Designing an antibody against an HTH cro/C1-type domain-containing protein

The starting design is an antibody Fv that sits mainly against the helices of its target, an HTH cro/C1-type domain-containing protein. Every structure and binding change here comes from computation, with nothing measured at the bench.

Target: MTVLPNIHPGEILLEEFLEPMGISQNALARATDVPPRRINEIVLGKRGITADTAVRLAAALGTTERFWLGLQADYELEQAHRALGDLPSRIKRLAA

Starting design: VH: EVQLVQSGAEVKKPGSSVKVSCKASGGTLSGYDISWVRQAPGQGLEWMGGISSIFGGINYAQKFQGRVTITADESTSTAYMELSSLRSEDTAVYYCARGDDEDEDVDIWGQGTLVTVSS VL: NFMLTQPHSVSESPGKTVTISCTRSSGKIRSRGVYWYQQRPGSAPTTVIYRADKRPSGVPDRFSGSIDSSSNSASLTISGLKTEDEADYYCQSLDYRNQAEVFGGGTKLTVL

Computed backbone of the complex, before any changes:
């Protein structure tokens, strides 16, 4: 069975926002008042989206702030599941 | 088990509004994504809008923007979809859907509400 | 905006295998947002595949899903067809830019 790639929020930023809208990474960096390296590293999947970055991206691109944080959380959860394997199914639920 | 129970069928005149309810029985809607989807007779599924964690709030399909309002009452575990300025082409079965308790990517669907728009 | 295109209908004999395609017209199809729904006549839809290739609890393992990046499509495959599989099937994907969900046009599966 082919393992589908995990989706970094930077992929969504580049391919669903910047490229279709004709916005360069440098233009986004200027609009959000961050160093261009921050945007570039996010797009390359080398840097995650923090709350600070999520607020700035939401303002510049017309999304909610939680959209960017949600993409980051989804990415991290998928990484954790891949690393843990079937361990979560073996953890017994504590009595409530 | 959680079930979504929707309000009963309605017959409406063009130009009026309809408000469909969707109540969680045996559970809650608080903290869950809610989607509203309609299906005209003999046609496919059409997303109208929803309360979405992935998009961070309430979102509407462009086709319905300005005519649809989605709300929720957490105290009664009930979601609402109101569609205004009804036309004959709004005749459809309207569904609500919520994520499952064990796997929120799996949807639980209401039974559907037929709204007929005729003069 | 994009469309998800499915064949209008497919048919196959009991015990055989059918594949239903779902092609995204523009932009990349991505697994995170790809869902497949089964709707039997007179009933609400039910989820048979989520995140492109995962099955909910209770869905038989003869249902499977995949992504083909080269054709920009998702597929639902049903092996060992049973007459109870006769239904309408819809794919769904996320439109991240417009913050919306998009359904395919639906495919009527007939089991002959």
């Amino acid at each position: 069975m082919t393992v589908l790639p995990n989706i970094h929020p930077g992929e969504i930023l580049l391919e669903e926002f910047l490229e279709p809208m004709g916005i360069s990474q440098n233009a986004l960096a200027r609009a959000t008042d961050v160093p261009p390296r921050r945007i570039n590293e996010i797009v390359l999947g080398k840097r995650g989206i923090t709350a600070d970055t999520a607020v700035r991206l939401a303002a510049a691109l017309g999304t909610t702030e939680r959209f960017w944080l949600g993409l980051q959380a989804d990415y991290e959860l998928e990484q954790a599941h891949r690393a843990l394997g079937d361990l979560p199914s073996r953890i017994k639920r504590l009595a409530a | 088990e959680v079930q979504l129970v929707q309000s009963g069928a309605e017959v409406k005149k063009p130009g009026s509004s309809v408000k469909v309810s969707c109540k969680a029985s045996g559970g809650t809607l608080s903290g869950y994504d809610i989607s509203w989807v309609r299906q005209a007779p003999g046609q496919g599924l059409e997303w109208m809008g929803g309360i979405s964690s992935i998009f961070g709030g309430i979102n509407y399909a462009q086709k319905f923007q300005g005519r649809v309002t989605i709300t929720a009452d957490e105290s009664t575990s009930t979601a609402y979809m109101e569609l205004s300025s009804l036309r004959s082409e709004d005749t459809a079965v309207y569904y609500c859907a919520r994520g499952d308790d064990e796997d929120e990517d799996v949807d639980i669907w209401g039974q559907g509400t037929l709204v007929t728009v005729s003069s | 905006n994009f469309m998800l295109t499915q064949p209008h209908s497919v048919s196959e004999s009991p015990g055989k295998t059918v594949t239903i395609s779902c092609t995204r017209s523009s932009g990349k199809i991505r697994s995170r947002g790809v869902y497949w729904y089964q709707q039997r006549p007179g009933s609400a839809p039910t989820t048979v595949i989520y995140r492109a290739d995962k099955r909910p609890s209770g869905v038989p393992d003869r249902f499977s899903g995949s992504i083909d990046s080269s054709s920009n499509s998702a597929s639902l495959t049903i092996s060992g067809l049973k007459t109870e599989d006769e239904a309408d099937y819809y794919c769904q994907s996320l439109d991240y830019r417009n913050q919306a969900e998009v359904f395919g046009g639906g495919t009527k599966l007939t089991v002959l």

Numbering runs sequentially along each chain. Light-chain Arg24, Lys28 and Arg30 form salt bridges within the target's acidic patch of Glu11, Glu15 and Glu16, while light-chain Arg32 pairs with target Asp74. Light-chain Tyr96 and heavy-chain Phe55 rest against target Phe67. This design is the first reference, the best so far, from which mutants are made and against which they are judged.

What happens with light-chain p.Tyr96Phe and p.Gln99Glu?

Prediction: binding is greatly reduced. Lacking the hydroxyl, Phe96 keeps target Ile12 and Phe67 but loses Glu16. Glu99 gives up a faint contact around target Thr63, and heavy-chain Phe55 loses its backbone hydrogen bond to target Thr64. Either replacement could be responsible.

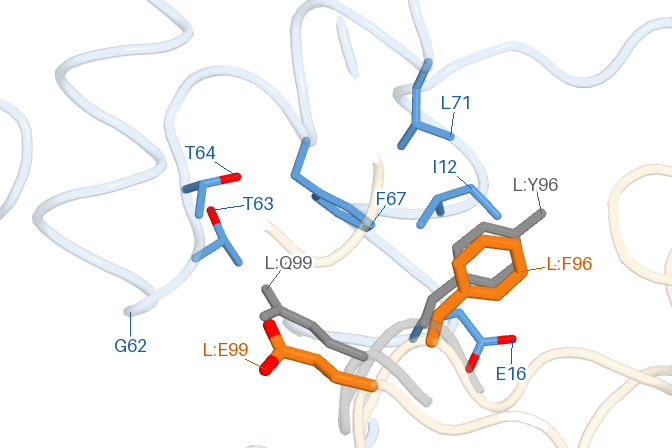
Light-chain p.Tyr96Phe and p.Gln99Glu, with old side chains gray, new ones orange and target residues, including Glu16 and Phe67, blue. Dashes in these pictures mark polar contacts in a single prediction; some don't hold up in repeat predictions, and the text doesn't count them.

How do light-chain p.Tyr96Lys and p.Arg97Leu fare?

Prediction: they are expected to hurt badly. The original pair covers target Ile12, Glu16, Phe17, Met21 and Phe67, a mostly hydrophobic surface that may suit lysine poorly. The mutant cannot be placed reliably, so its contacts are unknown.

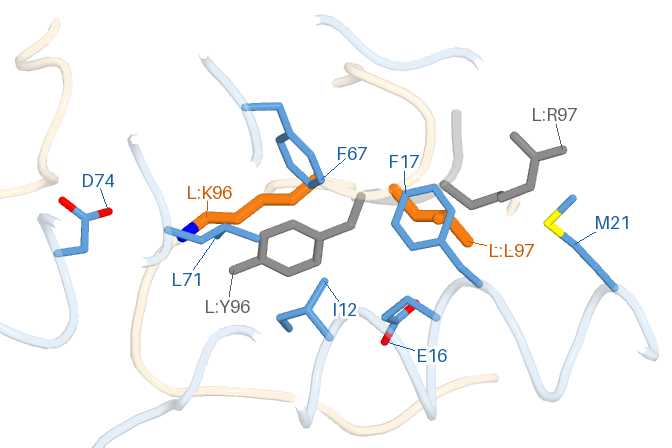
Light-chain p.Tyr96Lys and p.Arg97Leu, laid onto the reference pose near target Ile12, Phe17 and Met21.

What about heavy-chain p.Asp103Leu and p.Glu104Arg, in CDR-H3?

Prediction: binding is improved, and this mutant becomes the reference. Neither position holds the target steadily, before or after. Elsewhere, heavy-chain Ile54 and Glu102 reach target Leu71 and Leu77, and light-chain Arg51 pairs with target Asp74. Shedding negative charge may ease the approach to an acidic surface.

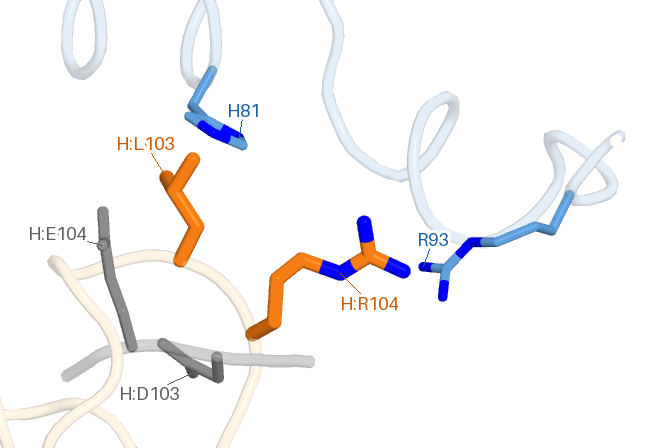
Heavy-chain p.Asp103Leu and p.Glu104Arg with target His81 and Arg93, the old binder laid onto the new pose.

Do light-chain p.Ser31Phe and p.Asp53Tyr change anything?

Prediction: binding is essentially unchanged, and the reference stays. Both rings keep contact with target Leu4, and Phe31 adds target Ile7. The contacts just gained with target Leu71, Asp74 and Leu77 disappear, perhaps cancelling any benefit.

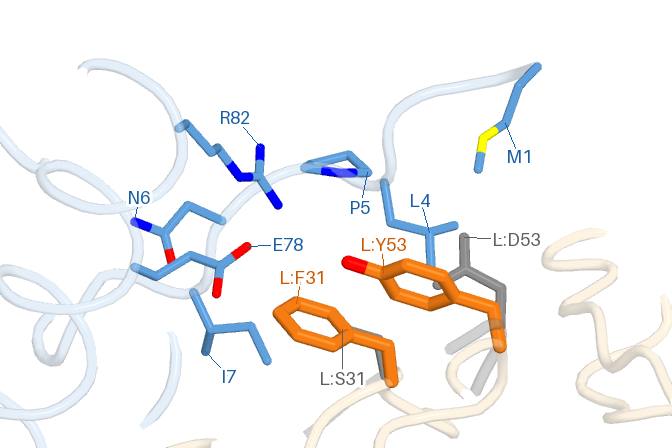
Light-chain p.Ser31Phe and p.Asp53Tyr near target Leu4 and Ile7.

What follows from light-chain p.Arg51Ile and p.Asp53Leu, in CDR-L2?

Prediction: the pair is expected to hurt. Position 51 trades its salt bridge with target Asp74 for a glancing touch on Leu4, which position 53 contacts both before and after. The lost charge pair is a plausible cause, alongside lost packing on target Leu71 and Leu77.

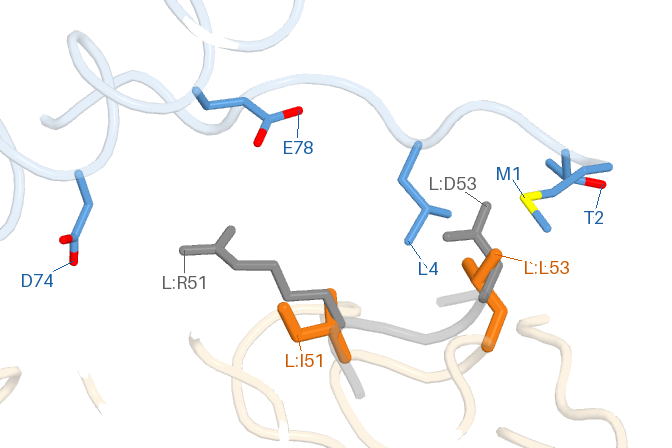
Light-chain p.Arg51Ile and p.Asp53Leu with target Leu4, Asp74 and Glu78.

How does CDR-L1 take light-chain p.Lys28Asn and p.Ser31Tyr?

Prediction: binding is sharply reduced. Lys28's salt bridges to target Glu11 and Glu15 give way to hydrogen bonds with Glu15 and Glu16. Position 31 moves from target Leu4 to the surface around Ile12. The whole antibody shifts, suggesting that these new contacts come at the expense of the wider fit.

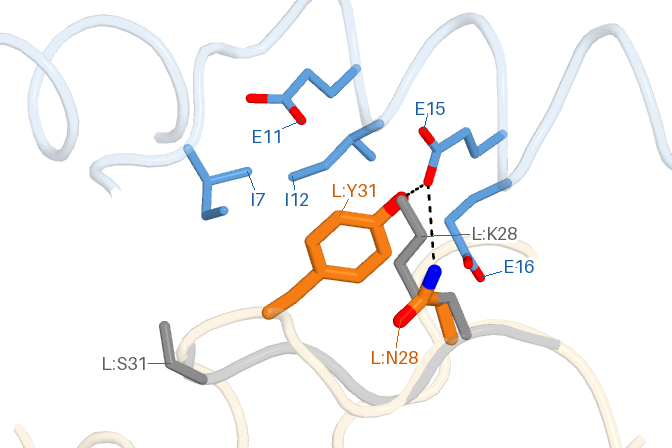
Light-chain p.Lys28Asn and p.Ser31Tyr near target Glu11, Glu15 and Glu16, the old binder laid onto the new pose.

What do heavy-chain p.Glu102Gly and light-chain p.Lys54Arg do?

Prediction: they are expected to help, and both enter the reference. Glu102 touches target Leu77 but sits near the like charge of Asp74. Glycine removes that charge, and its backbone hydrogen-bonds to target His81. Unlike the lysine, Arg54 pairs with target Glu78, despite nearby Arg82, and heavy-chain Arg104 joins it. Better charge matching probably contributes.

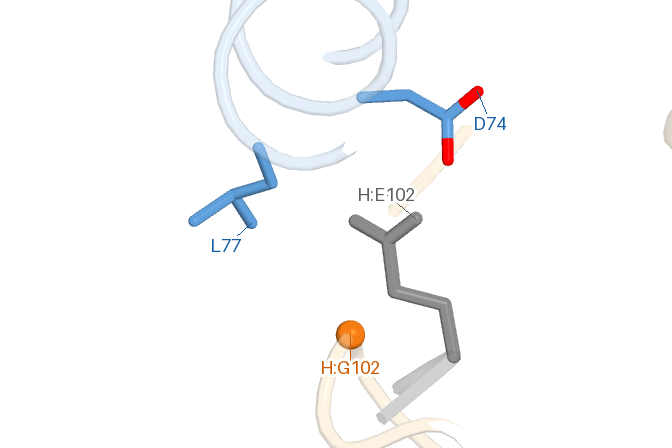
Heavy-chain p.Glu102Gly beside target Asp74 and Leu77.

What comes of light-chain p.Arg30Tyr and p.Arg32Asn?

Prediction: binding stays about level, so neither is kept. Tyr30 retains the arginine's packing and substitutes hydrogen bonds to target Glu15 and Glu16 for its salt bridges. Asn32 likewise holds target Asp74 by a hydrogen bond. Neutral polar groups apparently suffice in this combination.

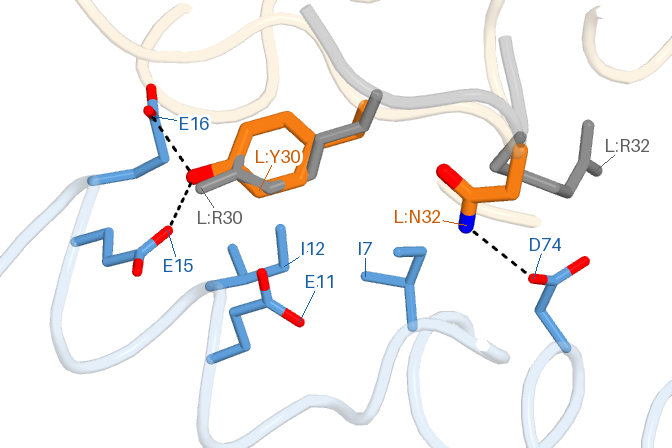
Light-chain p.Arg30Tyr and p.Arg32Asn with target Glu15, Glu16 and Asp74.

And if light-chain p.Arg30Tyr comes with heavy-chain p.Ile54Phe?

Prediction: binding is much reduced. Tyr30 now hydrogen-bonds only to target Glu15. In CDR-H2, Phe54 keeps target Leu71 but exchanges Asp74 for Phe67 and Gly70, while heavy-chain Arg104 loses target Glu78 and His81. The larger residue at 54 may unsettle the fit along this helix.

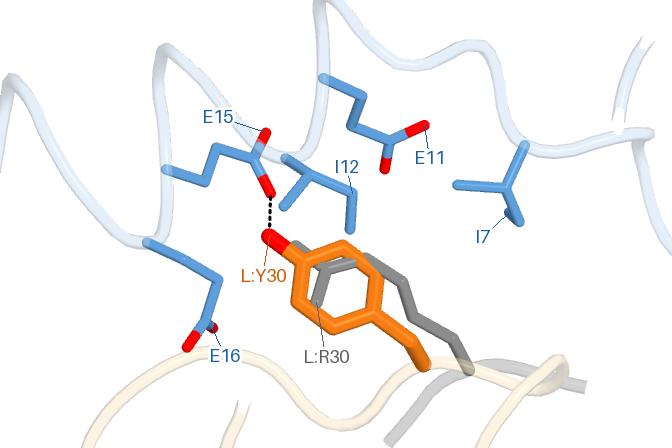
Light-chain p.Arg30Tyr among target Ile7, Ile12, Glu15 and Glu16.

What if light-chain p.Arg32Asn accompanies light-chain p.Glu101Trp?

Prediction: this is expected to hurt. Asn32 touches target Ile7 but this time makes no bond to Asp74, which may matter. Heavy-chain Arg104 switches from target Glu78 to Asp74. Position 101 makes no lasting contact either way, leaving its role unexplained.

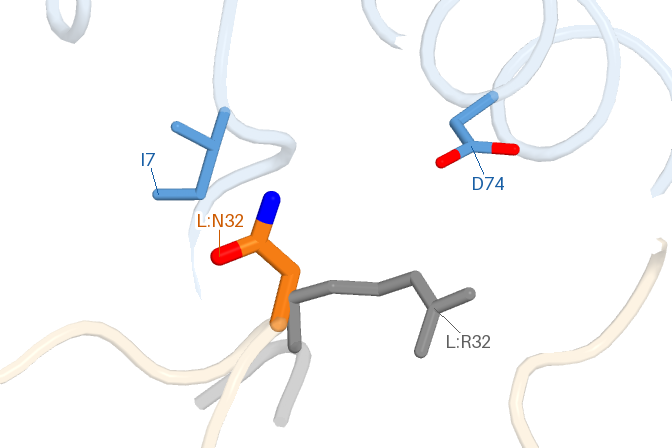
Light-chain p.Arg32Asn with target Ile7 and Asp74.

How do heavy-chain p.Ile54Phe and light-chain p.Gly33Ala perform?

Prediction: binding is reduced. Phe54 again leaves target Asp74 for Phe67 and Gly70, and heavy-chain Arg104 again loses target His81. Position 33 stays unengaged. The repetition casts suspicion on the phenylalanine without isolating it.

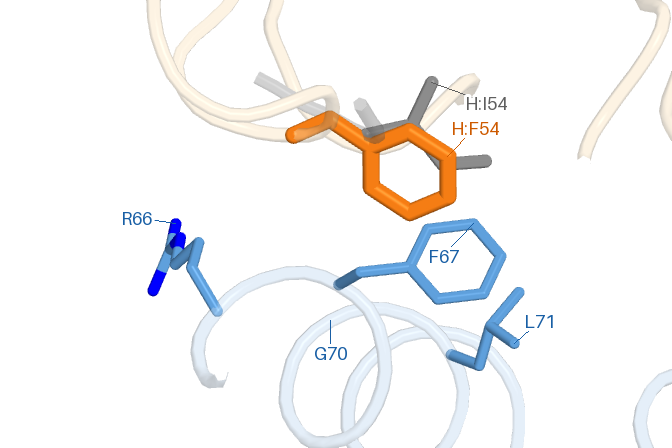
Heavy-chain p.Ile54Phe near target Phe67, Gly70 and Leu71, the old binder laid onto the new pose.

What is the effect of light-chain p.Arg30Gly and p.Asp53Glu?

Prediction: a large reduction in binding. Glycine forfeits Arg30's salt bridges to the acidic patch and its packing against target Ile7 and Ile12. Glu53 adds a hydrogen bond to the backbone of target Leu4, apparently too little to compensate.

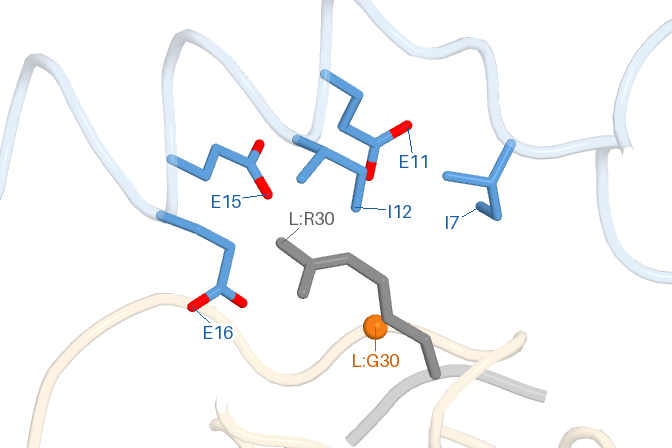
Light-chain p.Arg30Gly facing target Ile7, Glu11, Ile12, Glu15 and Glu16.

Where do light-chain p.Arg32Gly and p.Tyr96Pro lead?

Prediction: they are expected to hurt severely. Gly32 lets go of target Asp74, position 96 moves from target Ile12 and Leu71 to Glu16 and Phe67, and the antibody repositions. Both replacements alter backbone flexibility, so loop shape may suffer too.

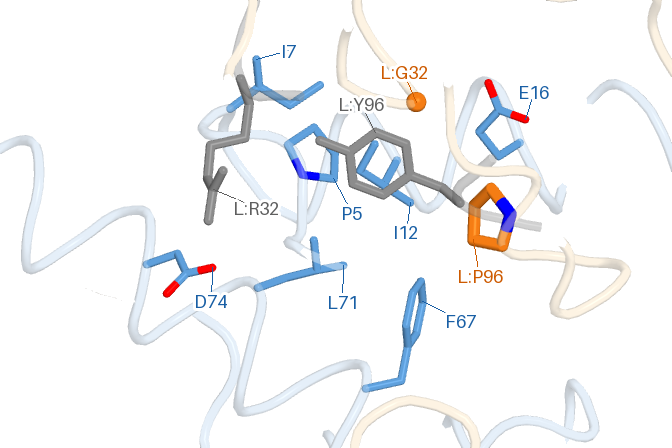
Light-chain p.Arg32Gly and p.Tyr96Pro with target Ile12, Phe67, Leu71 and Asp74.

What about heavy-chain p.Arg104Glu with light-chain p.Arg54Ile?

Prediction: binding is strongly reduced. Both arginines pair with target Glu78, and neither successor holds the target. Light-chain Arg51 also loses target Asp74. Returning an acid to CDR-H3 while removing positive charges probably works against this acidic helix.

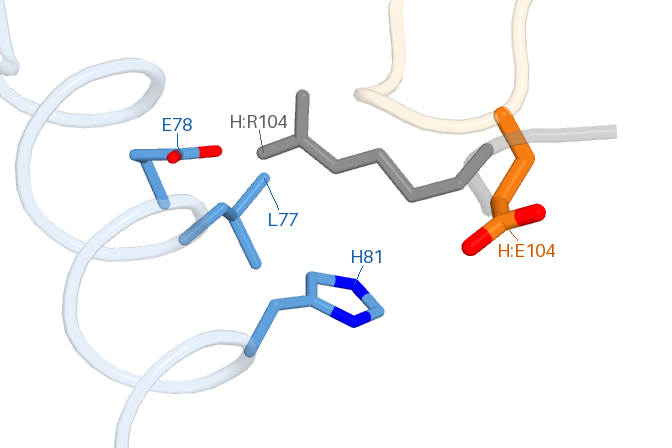
Heavy-chain p.Arg104Glu with target Leu77, Glu78 and His81.

How do heavy-chain p.Ile54Gln and light-chain p.Ala52Trp compare with the reference?

Prediction: they are expected to hurt greatly. Gln54 only grazes target Leu71 and Asp74, where isoleucine sits firmly. Trp52 makes fuller contact with target Leu4, but light-chain Ser31 loses it, and salt bridges to target Asp74 and Glu78 break. Lost packing or added bulk could be to blame.

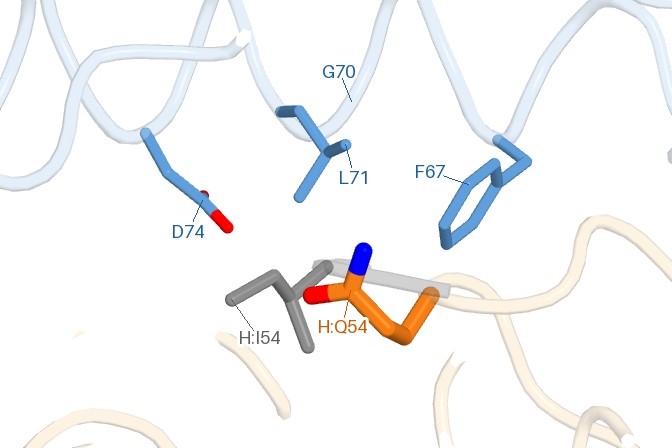
Heavy-chain p.Ile54Gln near target Phe67, Leu71 and Asp74.

What happens when light-chain p.Asp53Leu joins light-chain p.Tyr96Phe?

Prediction: binding is reduced. Local contacts do not explain it: Phe96 keeps target Ile12 and Leu71, and Leu53 keeps target Leu4 while adding Thr2. Elsewhere, heavy-chain Arg104 loses its salt bridge to target Glu78.

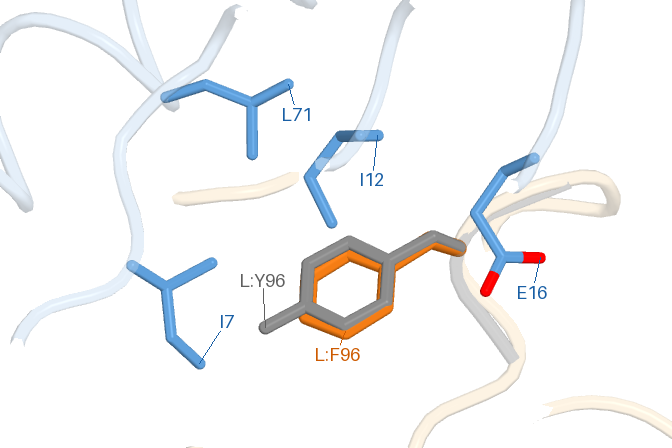
Light-chain p.Tyr96Phe beside target Ile12, Glu16 and Leu71.

What do heavy-chain p.Gly56Gln and p.Arg104Leu bring?

Prediction: the combination is expected to hurt. Gln56 settles against target Arg66 and Gly70, where glycine makes little contact. Leu104, however, abandons target Glu78 and His81 and merely brushes Pro88, a loss that seems to outweigh the gain.

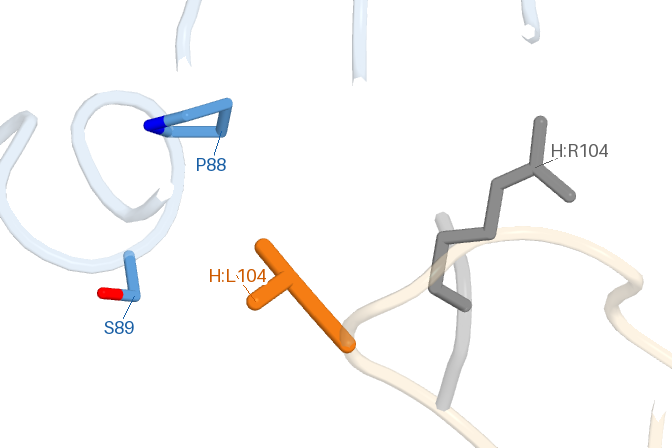
Heavy-chain p.Arg104Leu near target Pro88 and Ser89, the old binder laid onto the new pose.

How do light-chain p.Ser31Met and p.Gln99Glu turn out?

Prediction: binding is reduced. Met31 keeps target Leu4 and reaches Glu78, while heavy-chain Arg104 loses target Glu78 and His81. Glu99 loosens the glutamine's hold on target Phe67. Crowding near Glu78 and the added negative charge are both possible causes.

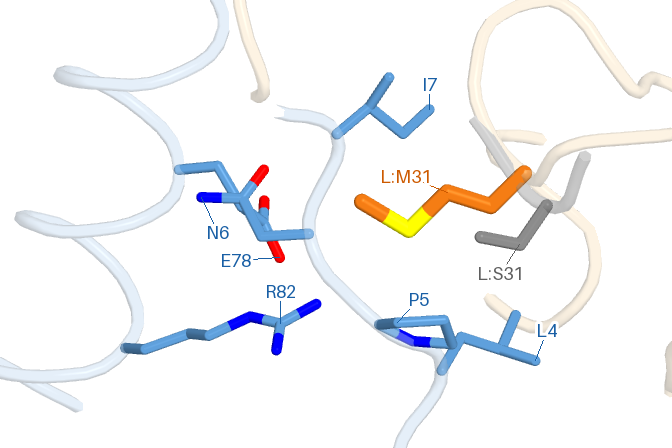
Light-chain p.Ser31Met with target Leu4 and Glu78.

The best design overall carries heavy-chain p.Glu102Gly, p.Asp103Leu and p.Glu104Arg with light-chain p.Lys54Arg. Its predicted binding is greatly improved over the start, with moderate confidence in the modelled interface.

Final design: VH: EVQLVQSGAEVKKPGSSVKVSCKASGGTLSGYDISWVRQAPGQGLEWMGGISSIFGGINYAQKFQGRVTITADESTSTAYMELSSLRSEDTAVYYCARGDDGLRDVDIWGQGTLVTVSS VL: NFMLTQPHSVSESPGKTVTISCTRSSGKIRSRGVYWYQQRPGSAPTTVIYRADRRPSGVPDRFSGSIDSSSNSASLTISGLKTEDEADYYCQSLDYRNQAEVFGGGTKLTVL

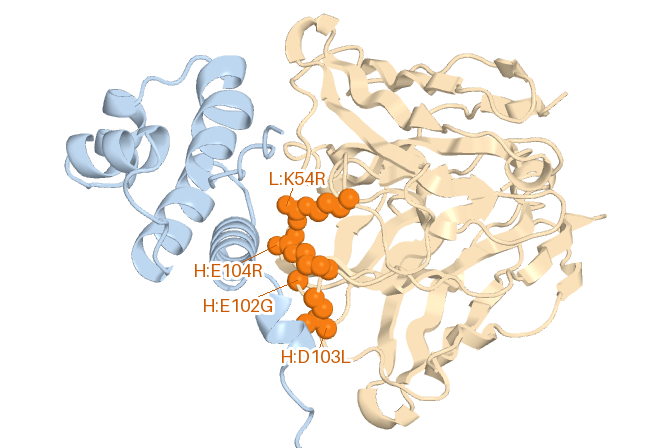
The final complex, with the target pale blue, the antibody pale orange and side chains that differ from the start as orange spheres.

The predictions favor positive charge facing two acidic areas of the target. Light-chain Lys28 and Arg30 meet target Glu11, Glu15 and Glu16, while light-chain Arg32, Arg51 and Arg54 and heavy-chain Arg104 meet target Asp74 and Glu78. Tyrosine and asparagine together can stand in at light-chain 30 and 32, without predicted gain. Heavy-chain 102 to 104 appear to do best free of acids.

For the hydrophobic surface, the predictions favor keeping heavy-chain Ile54 and Phe55 and light-chain Tyr96 and Gln99 against target Ile12, Phe67 and Leu71. They discourage glycine at light-chain 30 or 32, an acid at light-chain 99, and aromatic or polar residues at heavy-chain 54, and they show no reward for extra bulk around target Leu4. Because the replacements come in pairs, each single-position preference is an inference. The broad pattern is to match the target's acids while preserving the packing between them.